Target, tRNA threonylcarbamoyladenosine biosynthesis protein TsaE: MSQFLATEADTFELARTYAPLWRAGDLVLLQGPLGVGKTTFVRYVADAMGFEGPVRSPTFTLIQALPTDPPIAHVDLYRLSSAQNIGIEDYRATHLVIVEWPERAPELLEEEGAWLLRFSFVEGGRSVDVSRIGVAE

Starting antibody Fv, with heavy (HC) and light (LC) chains each numbered sequentially: VH: QVQLVQSGAEVKKPGASVKVSCKAFGYTFQFYVVHWVRQAPGQGLEWVGWIHFYEGMTNYAQKFQGRVTMTRDTSISTAYMELSRLRSDDTAVYYCARDILKAYEFDIWGQGTMVTVSS VL: DIQMTQSPSSVSASVGDRVTIACRASESILVLLNWYQQRPGKAPQLLIYAASRLQSGVPSRFSGSGSGTDFTLTINSLQPEDFATYYCQQTTLKYYTFGGGTKLEIK

Folding the sequences together gives this model.
Amino acid sequence: MSQFLATEADTFELARTYAPLWRAGDLVLLQGPLGVGKTTFVRYVADAMGFEGPVRSPTFTLIQALPTDPPIAHVDLYRLSSAQNIGIEDYRATHLVIVEWPERAPELLEEEGAWLLRFSFVEGGRSVDVSRIGVAE
Amino acid sequence: QVQLVQSGAEVKKPGASVKVSCKAFGYTFQFYVVHWVRQAPGQGLEWVGWIHFYEGMTNYAQKFQGRVTMTRDTSISTAYMELSRLRSDDTAVYYCARDILKAYEFDIWGQGTMVTVSS
Amino acid sequence: DIQMTQSPSSVSASVGDRVTIACRASESILVLLNWYQQRPGKAPQLLIYAASRLQSGVPSRFSGSGSGTDFTLTINSLQPEDFATYYCQQTTLKYYTFGGGTKLEIK
Repeated sequence: MSQFLATEADTFELARTYAPLWRAGDLVLLQGPLGVGKTTFVRYVADAMGFEGPVRSPTFTLIQALPTDPPIAHVDLYRLSSAQNIGIEDYRATHLVIVEWPERAPELLEEEGAWLLRFSFVEGGRSVDVSRIGVAE
Repeated sequence: QVQLVQSGAEVKKPGASVKVSCKAFGYTFQFYVVHWVRQAPGQGLEWVGWIHFYEGMTNYAQKFQGRVTMTRDTSISTAYMELSRLRSDDTAVYYCARDILKAYEFDIWGQGTMVTVSS
Repeated sequence: DIQMTQSPSSVSASVGDRVTIACRASESILVLLNWYQQRPGKAPQLLIYAASRLQSGVPSRFSGSGSGTDFTLTINSLQPEDFATYYCQQTTLKYYTFGGGTKLEIK
């Protein structure tokens, strides 16, 4: 499903639309170019789940846990070096895991049932395509 | 414990504007949305729009785009809805409702404000 | 806008009956649908969110089901306080459109 996002209010609504569907154990993968709104989307998801604080990409630590309900593990793989243990599996049972730059760990993009959000720049704003890996539409 | 109290009933003429207030008592939130919903006499519910109380972002139903303005004053915990160029089919009870973004925890509505538009 | 169609527009039932109310969306809304109860002269109250999840404090005789375009509210063992008007509402795509309502009346 593709949607046009003209303003930040549209990104807020996107987060509110999908956040209620997500629980601990779910995997959400965010693709798109730098600055397209992936981290802003994570901030609004965290807001919808009860977090009142700054959300920044965890570029150096790769993973930041947020004390939301369900708890969020925010993962940013932009700086992932080759062959490193990411530690995502430690969070999979107890957290909603949200991953920016999942193409840096391509096995994530093969995980059946994972949510995939592909953001892009378009005339007048952004576009997002929302799908699930291995799930027929 | 949490309560939304709206301003009193209003009688307006066609072409005028009305501004309805919705004040929160008993608890202060940082991150919530105030929705506005109206109900014409004997009719169903109609969503007008929302305002993010802290950030001030708004989203309006297409039907009201260009006629409605939602604002808030965080210092007095009050949201406002202003509807301009009133016509007789704007006669309705206008409700505010607070959405604390964990929507399944509780749902809180104001008592409603009757707006009557007649000549 | 996504249009929400409720049926029936009214239903007569007796205490103890099982009542089913339907809501159809003009396009898929996944499970992003709420149900509200409105008693005469009162503001609406949320019963069910995300199609099937009971709001805190709502009796277990209320249940919701469905996904995509077709949704159902069921009231098992109807009680005197359940005579009210019921609304579905979709919560997708930046709009929050309501169904036309179903009035539940005592026989």

All structures and binding effects described here were computed, not measured.

## Variant 1: HC E55D

HC E55D shortened an acidic side chain in CDR-H2. The starting design had no reliable pose, so the partners of HC Glu55 were unknown. The variant was predicted to bind more weakly and was dropped. It also lacked a reliable pose, leaving the loss unexplained.

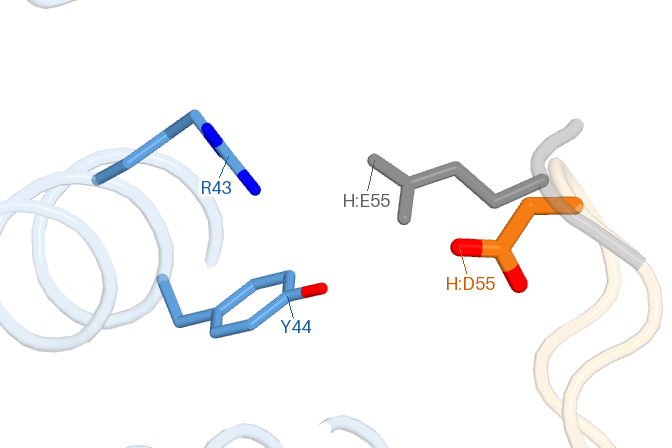
HC E55D, with the old side chain in gray, the new one in orange, and target Arg43 and Tyr44 in blue. Throughout, dashed lines are the polar contacts of just the one model drawn; only those that persist from model to model count as bonds in the text.

## Variant 2: HC K102V

HC K102V exchanged a CDR-H3 lysine, whose contacts were likewise unknown, for a short, branched hydrophobe. It underperformed the starting design in silico. The complex was too uncertain to show why.

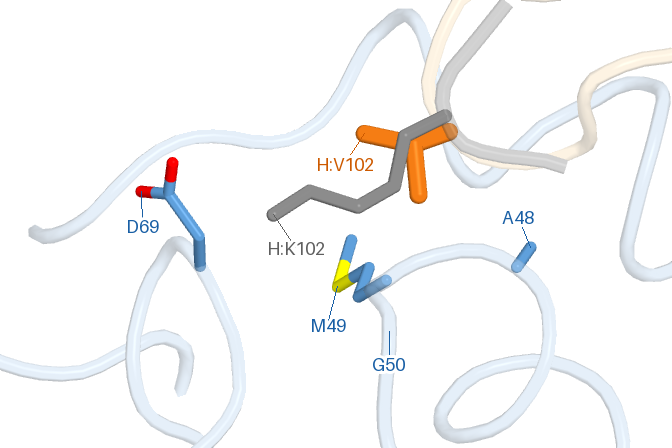
HC K102V with target Ala48, Met49, Gly50 and Asp69.

## Variant 3: HC D99S

HC D99S removed a negative charge from CDR-H3, at another position without assignable partners. The replacement was computed to be unfavorable, and no dependable pose emerged to explain it. The starting sequence remained the working design.

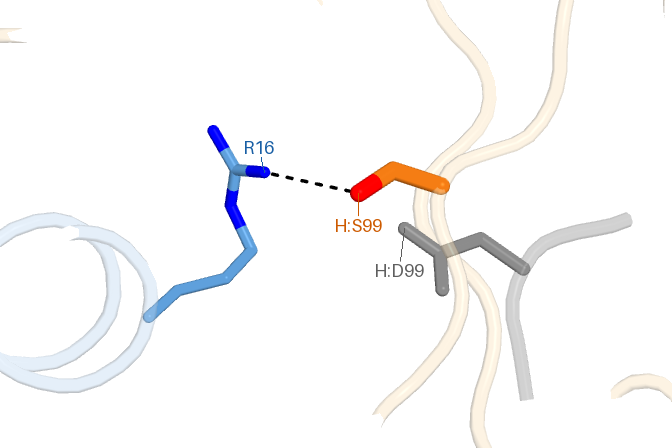
HC D99S beside target Arg16.

## Variant 4: HC F31K

HC F31K put lysine in place of a CDR-H1 phenylalanine whose contacts were unresolved. The result was a predicted gain, and this became the working design. The complex could now be modelled with confidence: HC Lys31 formed a salt bridge with target Asp47 and lay against target Glu52. This acidic patch probably suited a positive charge better than an aromatic ring.

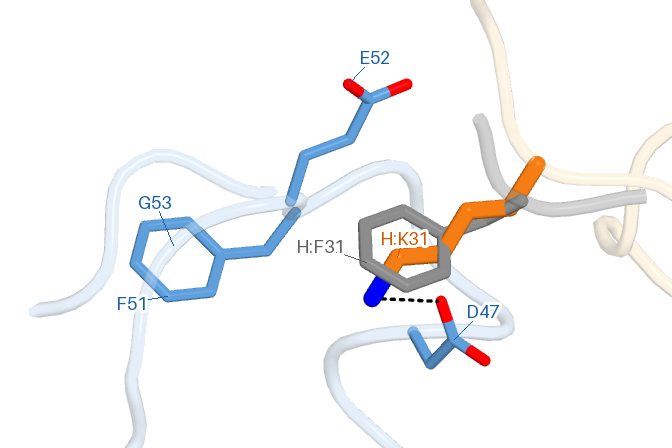
HC F31K with target Asp47, Phe51, Glu52 and Gly53.

## Variant 5: HC W50M

HC W50M replaced a CDR-H2 tryptophan that rested on target Phe12 and Glu13 and hydrogen-bonded to the latter. The variant was expected to be a much weaker binder and was set aside. It no longer had a reliable pose, plausibly because methionine offered neither the broad face of the indole nor its hydrogen-bond donor.

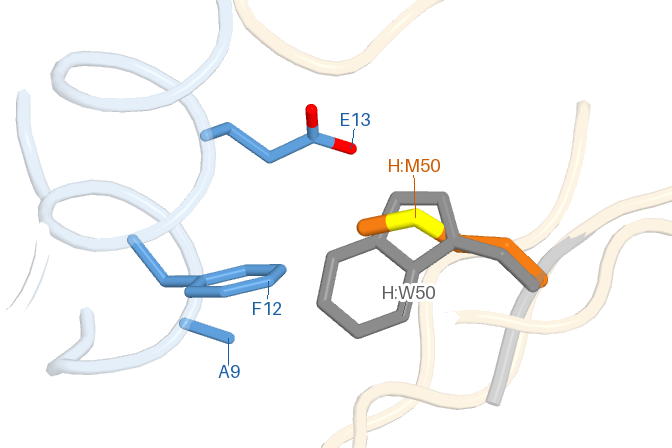
HC W50M overlaid on the earlier design's pose, with target Ala9, Phe12 and Glu13.

## Variant 6: HC M57L, HC A103I, LC R53Y

This variant combined HC M57L, HC A103I and LC R53Y. HC Met57 had contacted target Ala9, Phe12 and Tyr44, while HC Ala103 grazed target Pro20. LC Arg53 had hydrogen-bonded to that proline's backbone, close to the like charge of target Arg23.

Predicted binding was essentially unchanged, and the working design stood. HC Leu57 met target Glu8 and Ala9, HC Ile103 found no consistent partner, and LC Tyr53 only brushed target Arg23. Light-chain contacts gained elsewhere may have offset those lost from CDR-H3, but individual effects could not be separated.

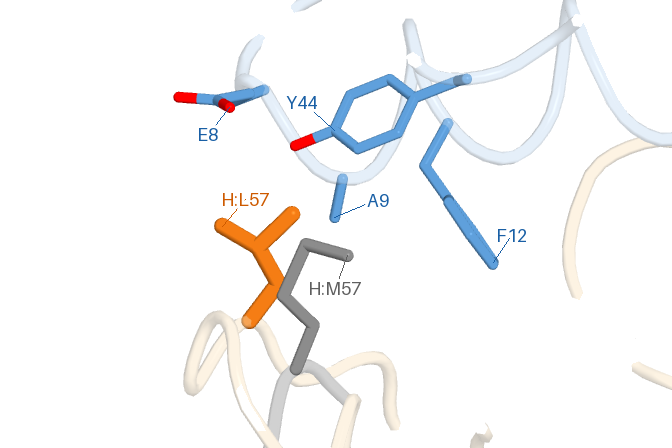
HC M57L with target Glu8, Ala9, Phe12 and Tyr44.

## Variant 7: HC K102R

HC K102R kept the charge of a lysine that formed a salt bridge with target Asp69 and a backbone-to-backbone hydrogen bond with target Ala48. The replacement was computed to be neutral and was not retained. HC Arg102 merely skimmed target Ala48 and Gly50, suggesting that the salt bridge was dispensable or that new packing elsewhere compensated.

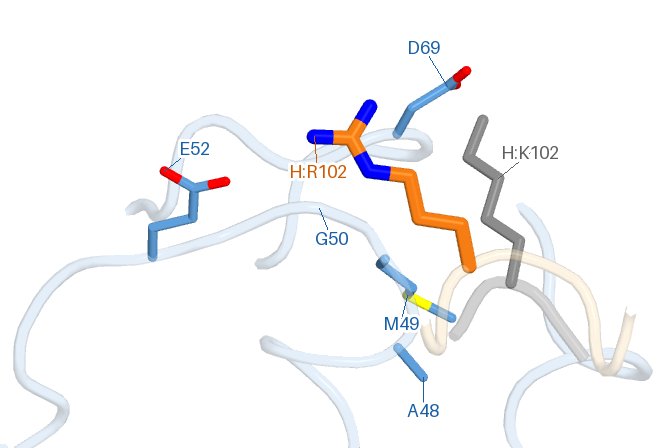
HC K102R with target Ala48, Gly50, Glu52 and Asp69.

## Variant 8: HC K102I

HC K102I replaced the same lysine, the partner of target Ala48 and Asp69, with isoleucine. A large predicted loss followed, and the binder could no longer be placed reliably. Taken with valine and arginine, this suggested that the position favored a long, flexible cation over a beta-branched hydrophobe. Lysine stayed.

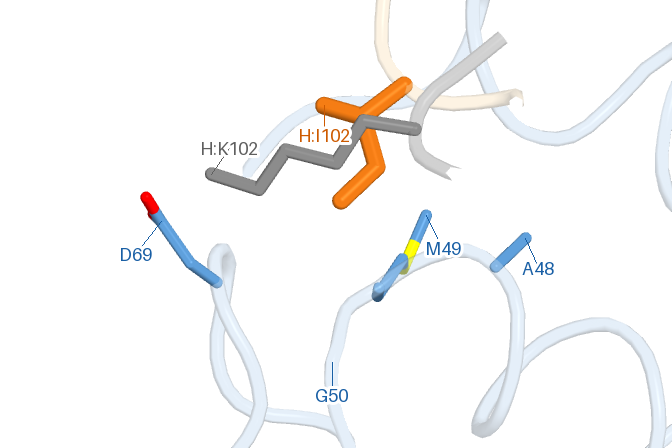
HC K102I with target Ala48, Met49, Gly50 and Asp69.

## Variant 9: HC Y104K

HC Y104K replaced a CDR-H3 tyrosine that leaned on target Pro20. The variant was predicted to bind more tightly and became the working design. HC Lys104 formed a salt bridge with target Glu13 and ran alongside target Arg16. LC Lys94 also paired with target Asp10, and the LC Leu93 backbone hydrogen-bonded to target Thr17. These polar links apparently outweighed the losses, which included the bridge from HC Lys102 to target Asp69.

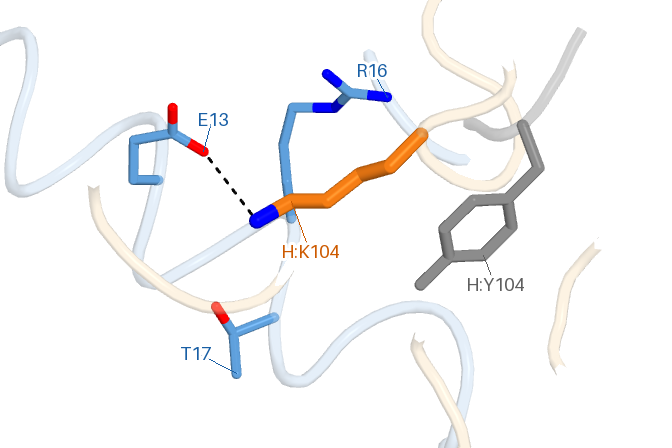
HC Y104K, with the old binder overlaid on the new pose, beside target Glu13, Arg16 and Thr17.

## Variant 10: HC H52Y

HC H52Y enlarged a CDR-H2 ring that sat against target Phe12. It outperformed the working design in silico and was carried forward. HC Tyr52 kept that contact and added a hydrogen bond to target Asp47. The longer reach of its hydroxyl was a likely reason, although neighboring contacts also shifted.

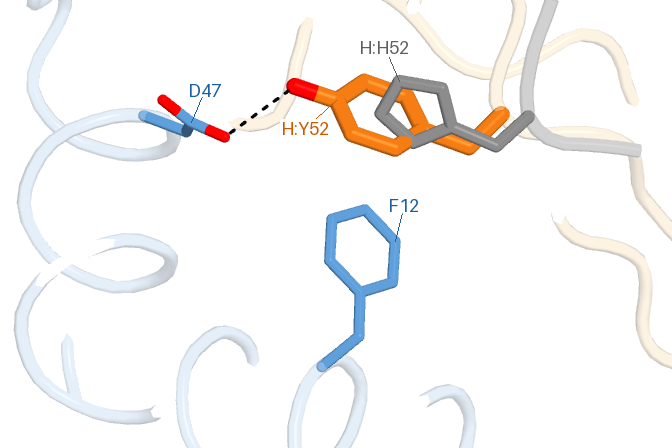
HC H52Y with target Phe12 and Asp47.

## Variant 11: HC K104W

HC K104W removed the lysine that now paired with target Glu13, lay along Arg16 and hydrogen-bonded to Thr17. The variant was expected to be a weaker binder and was discarded. HC Trp104 covered target Arg16 and Pro20 and bonded to the arginine's backbone. However, the salt bridge was gone, as was that between LC Lys94 and target Asp10. As with tyrosine, aromatic packing seemed worth less here than charge pairing.

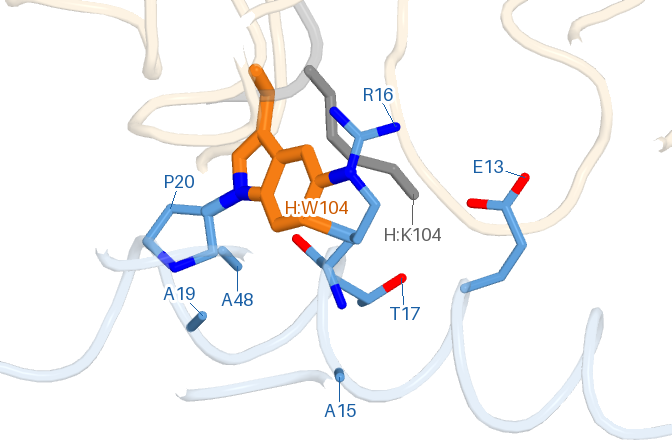
HC K104W with target Glu13, Arg16, Thr17 and Pro20.

## Variant 12: HC L101M

HC L101M altered a CDR-H3 leucine nestled against target Arg16, Asp47 and Ala48. No clear change in binding was predicted, so leucine remained. HC Met101 kept those partners and also reached target Phe12, suggesting that either hydrophobe filled the space adequately.

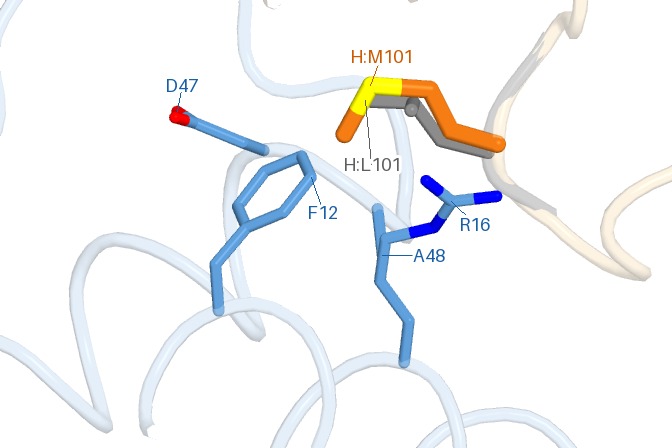
HC L101M with target Phe12, Arg16, Asp47 and Ala48.

## Variant 13: HC M57W

HC M57W added bulk where methionine touched target Glu8, Ala9, Phe12 and Tyr44. It brought a predicted loss and was not kept. HC Trp57 touched the same residues, but hydrogen bonds from HC Tyr52 to target Asp47 and from HC Lys31 to the target Phe51 backbone disappeared. The rigid ring may have nudged the surrounding loops out of position.

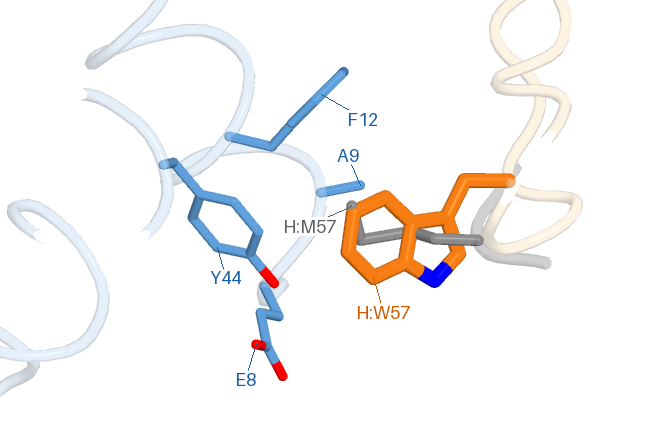
HC M57W with target Glu8, Ala9, Phe12 and Tyr44.

## Variant 14: HC M57L, HC A103Y, LC T92F

HC M57L was combined here with HC A103Y and LC T92F. HC Met57 had lain against target Glu8, Ala9, Phe12 and Tyr44, whereas HC Ala103 and LC Thr92 scarcely reached target Pro20 and Thr17, respectively.

The combination was computed to be favorable and became the working design. HC Leu57 retained target Glu8, Phe12 and Tyr44, HC Tyr103 settled against target Pro20, and LC Phe92 covered target Met1 and Thr17. The aromatic rings plausibly filled underused space, though no single replacement could be credited.

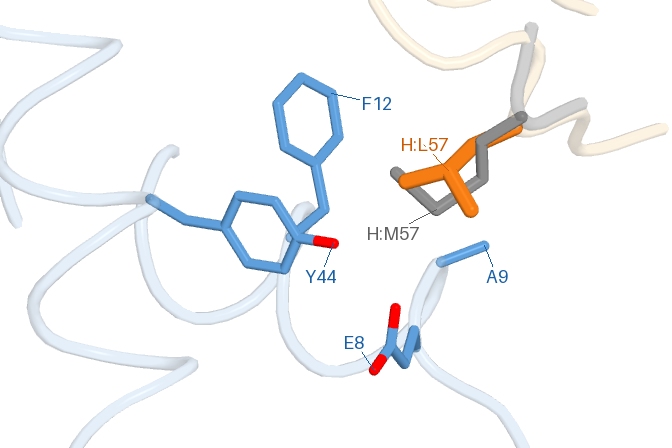
HC M57L beside target Glu8, Ala9, Phe12 and Tyr44.

## Variant 15: HC W50A, HC L101H, LC K94R

HC W50A, HC L101H and LC K94R were made together. HC Trp50 had engaged target Ala9, Phe12 and Glu13, and HC Leu101 had contacted target Arg16, Asp47 and Ala48. LC Lys94 had paired with target Asp10 and touched Glu13.

The variant was predicted to bind more weakly and was dropped. HC Ala50 made no lasting contact, HC His101 hydrogen-bonded to target Asp47, and LC Arg94 preserved the bridge to target Asp10. Meanwhile, HC Lys31 lost its bridge to target Asp47. The missing indole was a plausible contributor, given variant 5, but was not isolated here.

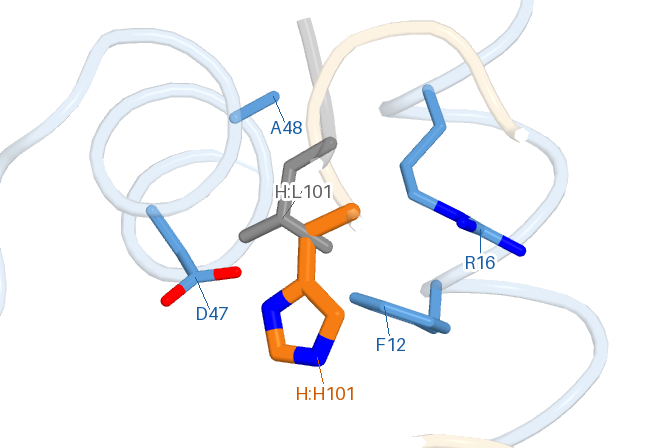
HC L101H with target Phe12, Arg16, Asp47 and Ala48.

## The best design and what TsaE favored

Variant 14 was the best overall and was predicted to bind far more tightly than the start. It carried HC F31K, H52Y, M57L, A103Y and Y104K, plus LC T92F.

Final sequence: VH: QVQLVQSGAEVKKPGASVKVSCKAFGYTFQKYVVHWVRQAPGQGLEWVGWIYFYEGLTNYAQKFQGRVTMTRDTSISTAYMELSRLRSDDTAVYYCARDILKYKEFDIWGQGTMVTVSS VL: DIQMTQSPSSVSASVGDRVTIACRASESILVLLNWYQQRPGKAPQLLIYAASRLQSGVPSRFSGSGSGTDFTLTINSLQPEDFATYYCQQTFLKYYTFGGGTKLEIK

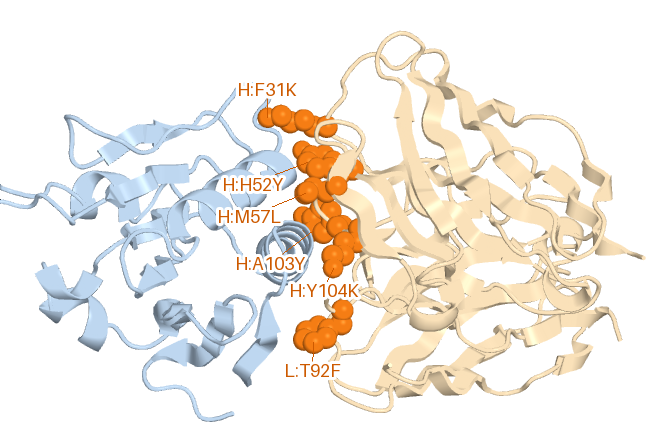
The final complex, with the target in pale blue, the binder in pale orange, and side chains that differ from the start as orange spheres.

The predictions favored a hydrophobic cluster around target Phe12, with rings that also made hydrogen bonds: HC Trp50 to target Glu13 and HC Tyr52 to target Asp47. Leucine or methionine suited HC positions 57 and 101. HC Tyr103 and LC Phe92, favored as a set with HC Leu57, extended the packing to target Pro20, Thr17 and Met1.

Around this cluster, the models favored complementary charges. HC Lys31, HC Lys104 and LC Lys94 paired with target Asp47, Glu13 and Asp10, respectively, and HC position 102 accepted lysine or arginine. In the final model, HC Glu55 and Asp99 paired with target Arg43 and Arg16, which may explain the predicted losses on shortening the former or neutralizing the latter.

The predictions argued against giving up HC Trp50, placing aromatics at HC positions 31 or 104, crowding HC position 57 with tryptophan, or putting beta-branched hydrophobes at HC position 102.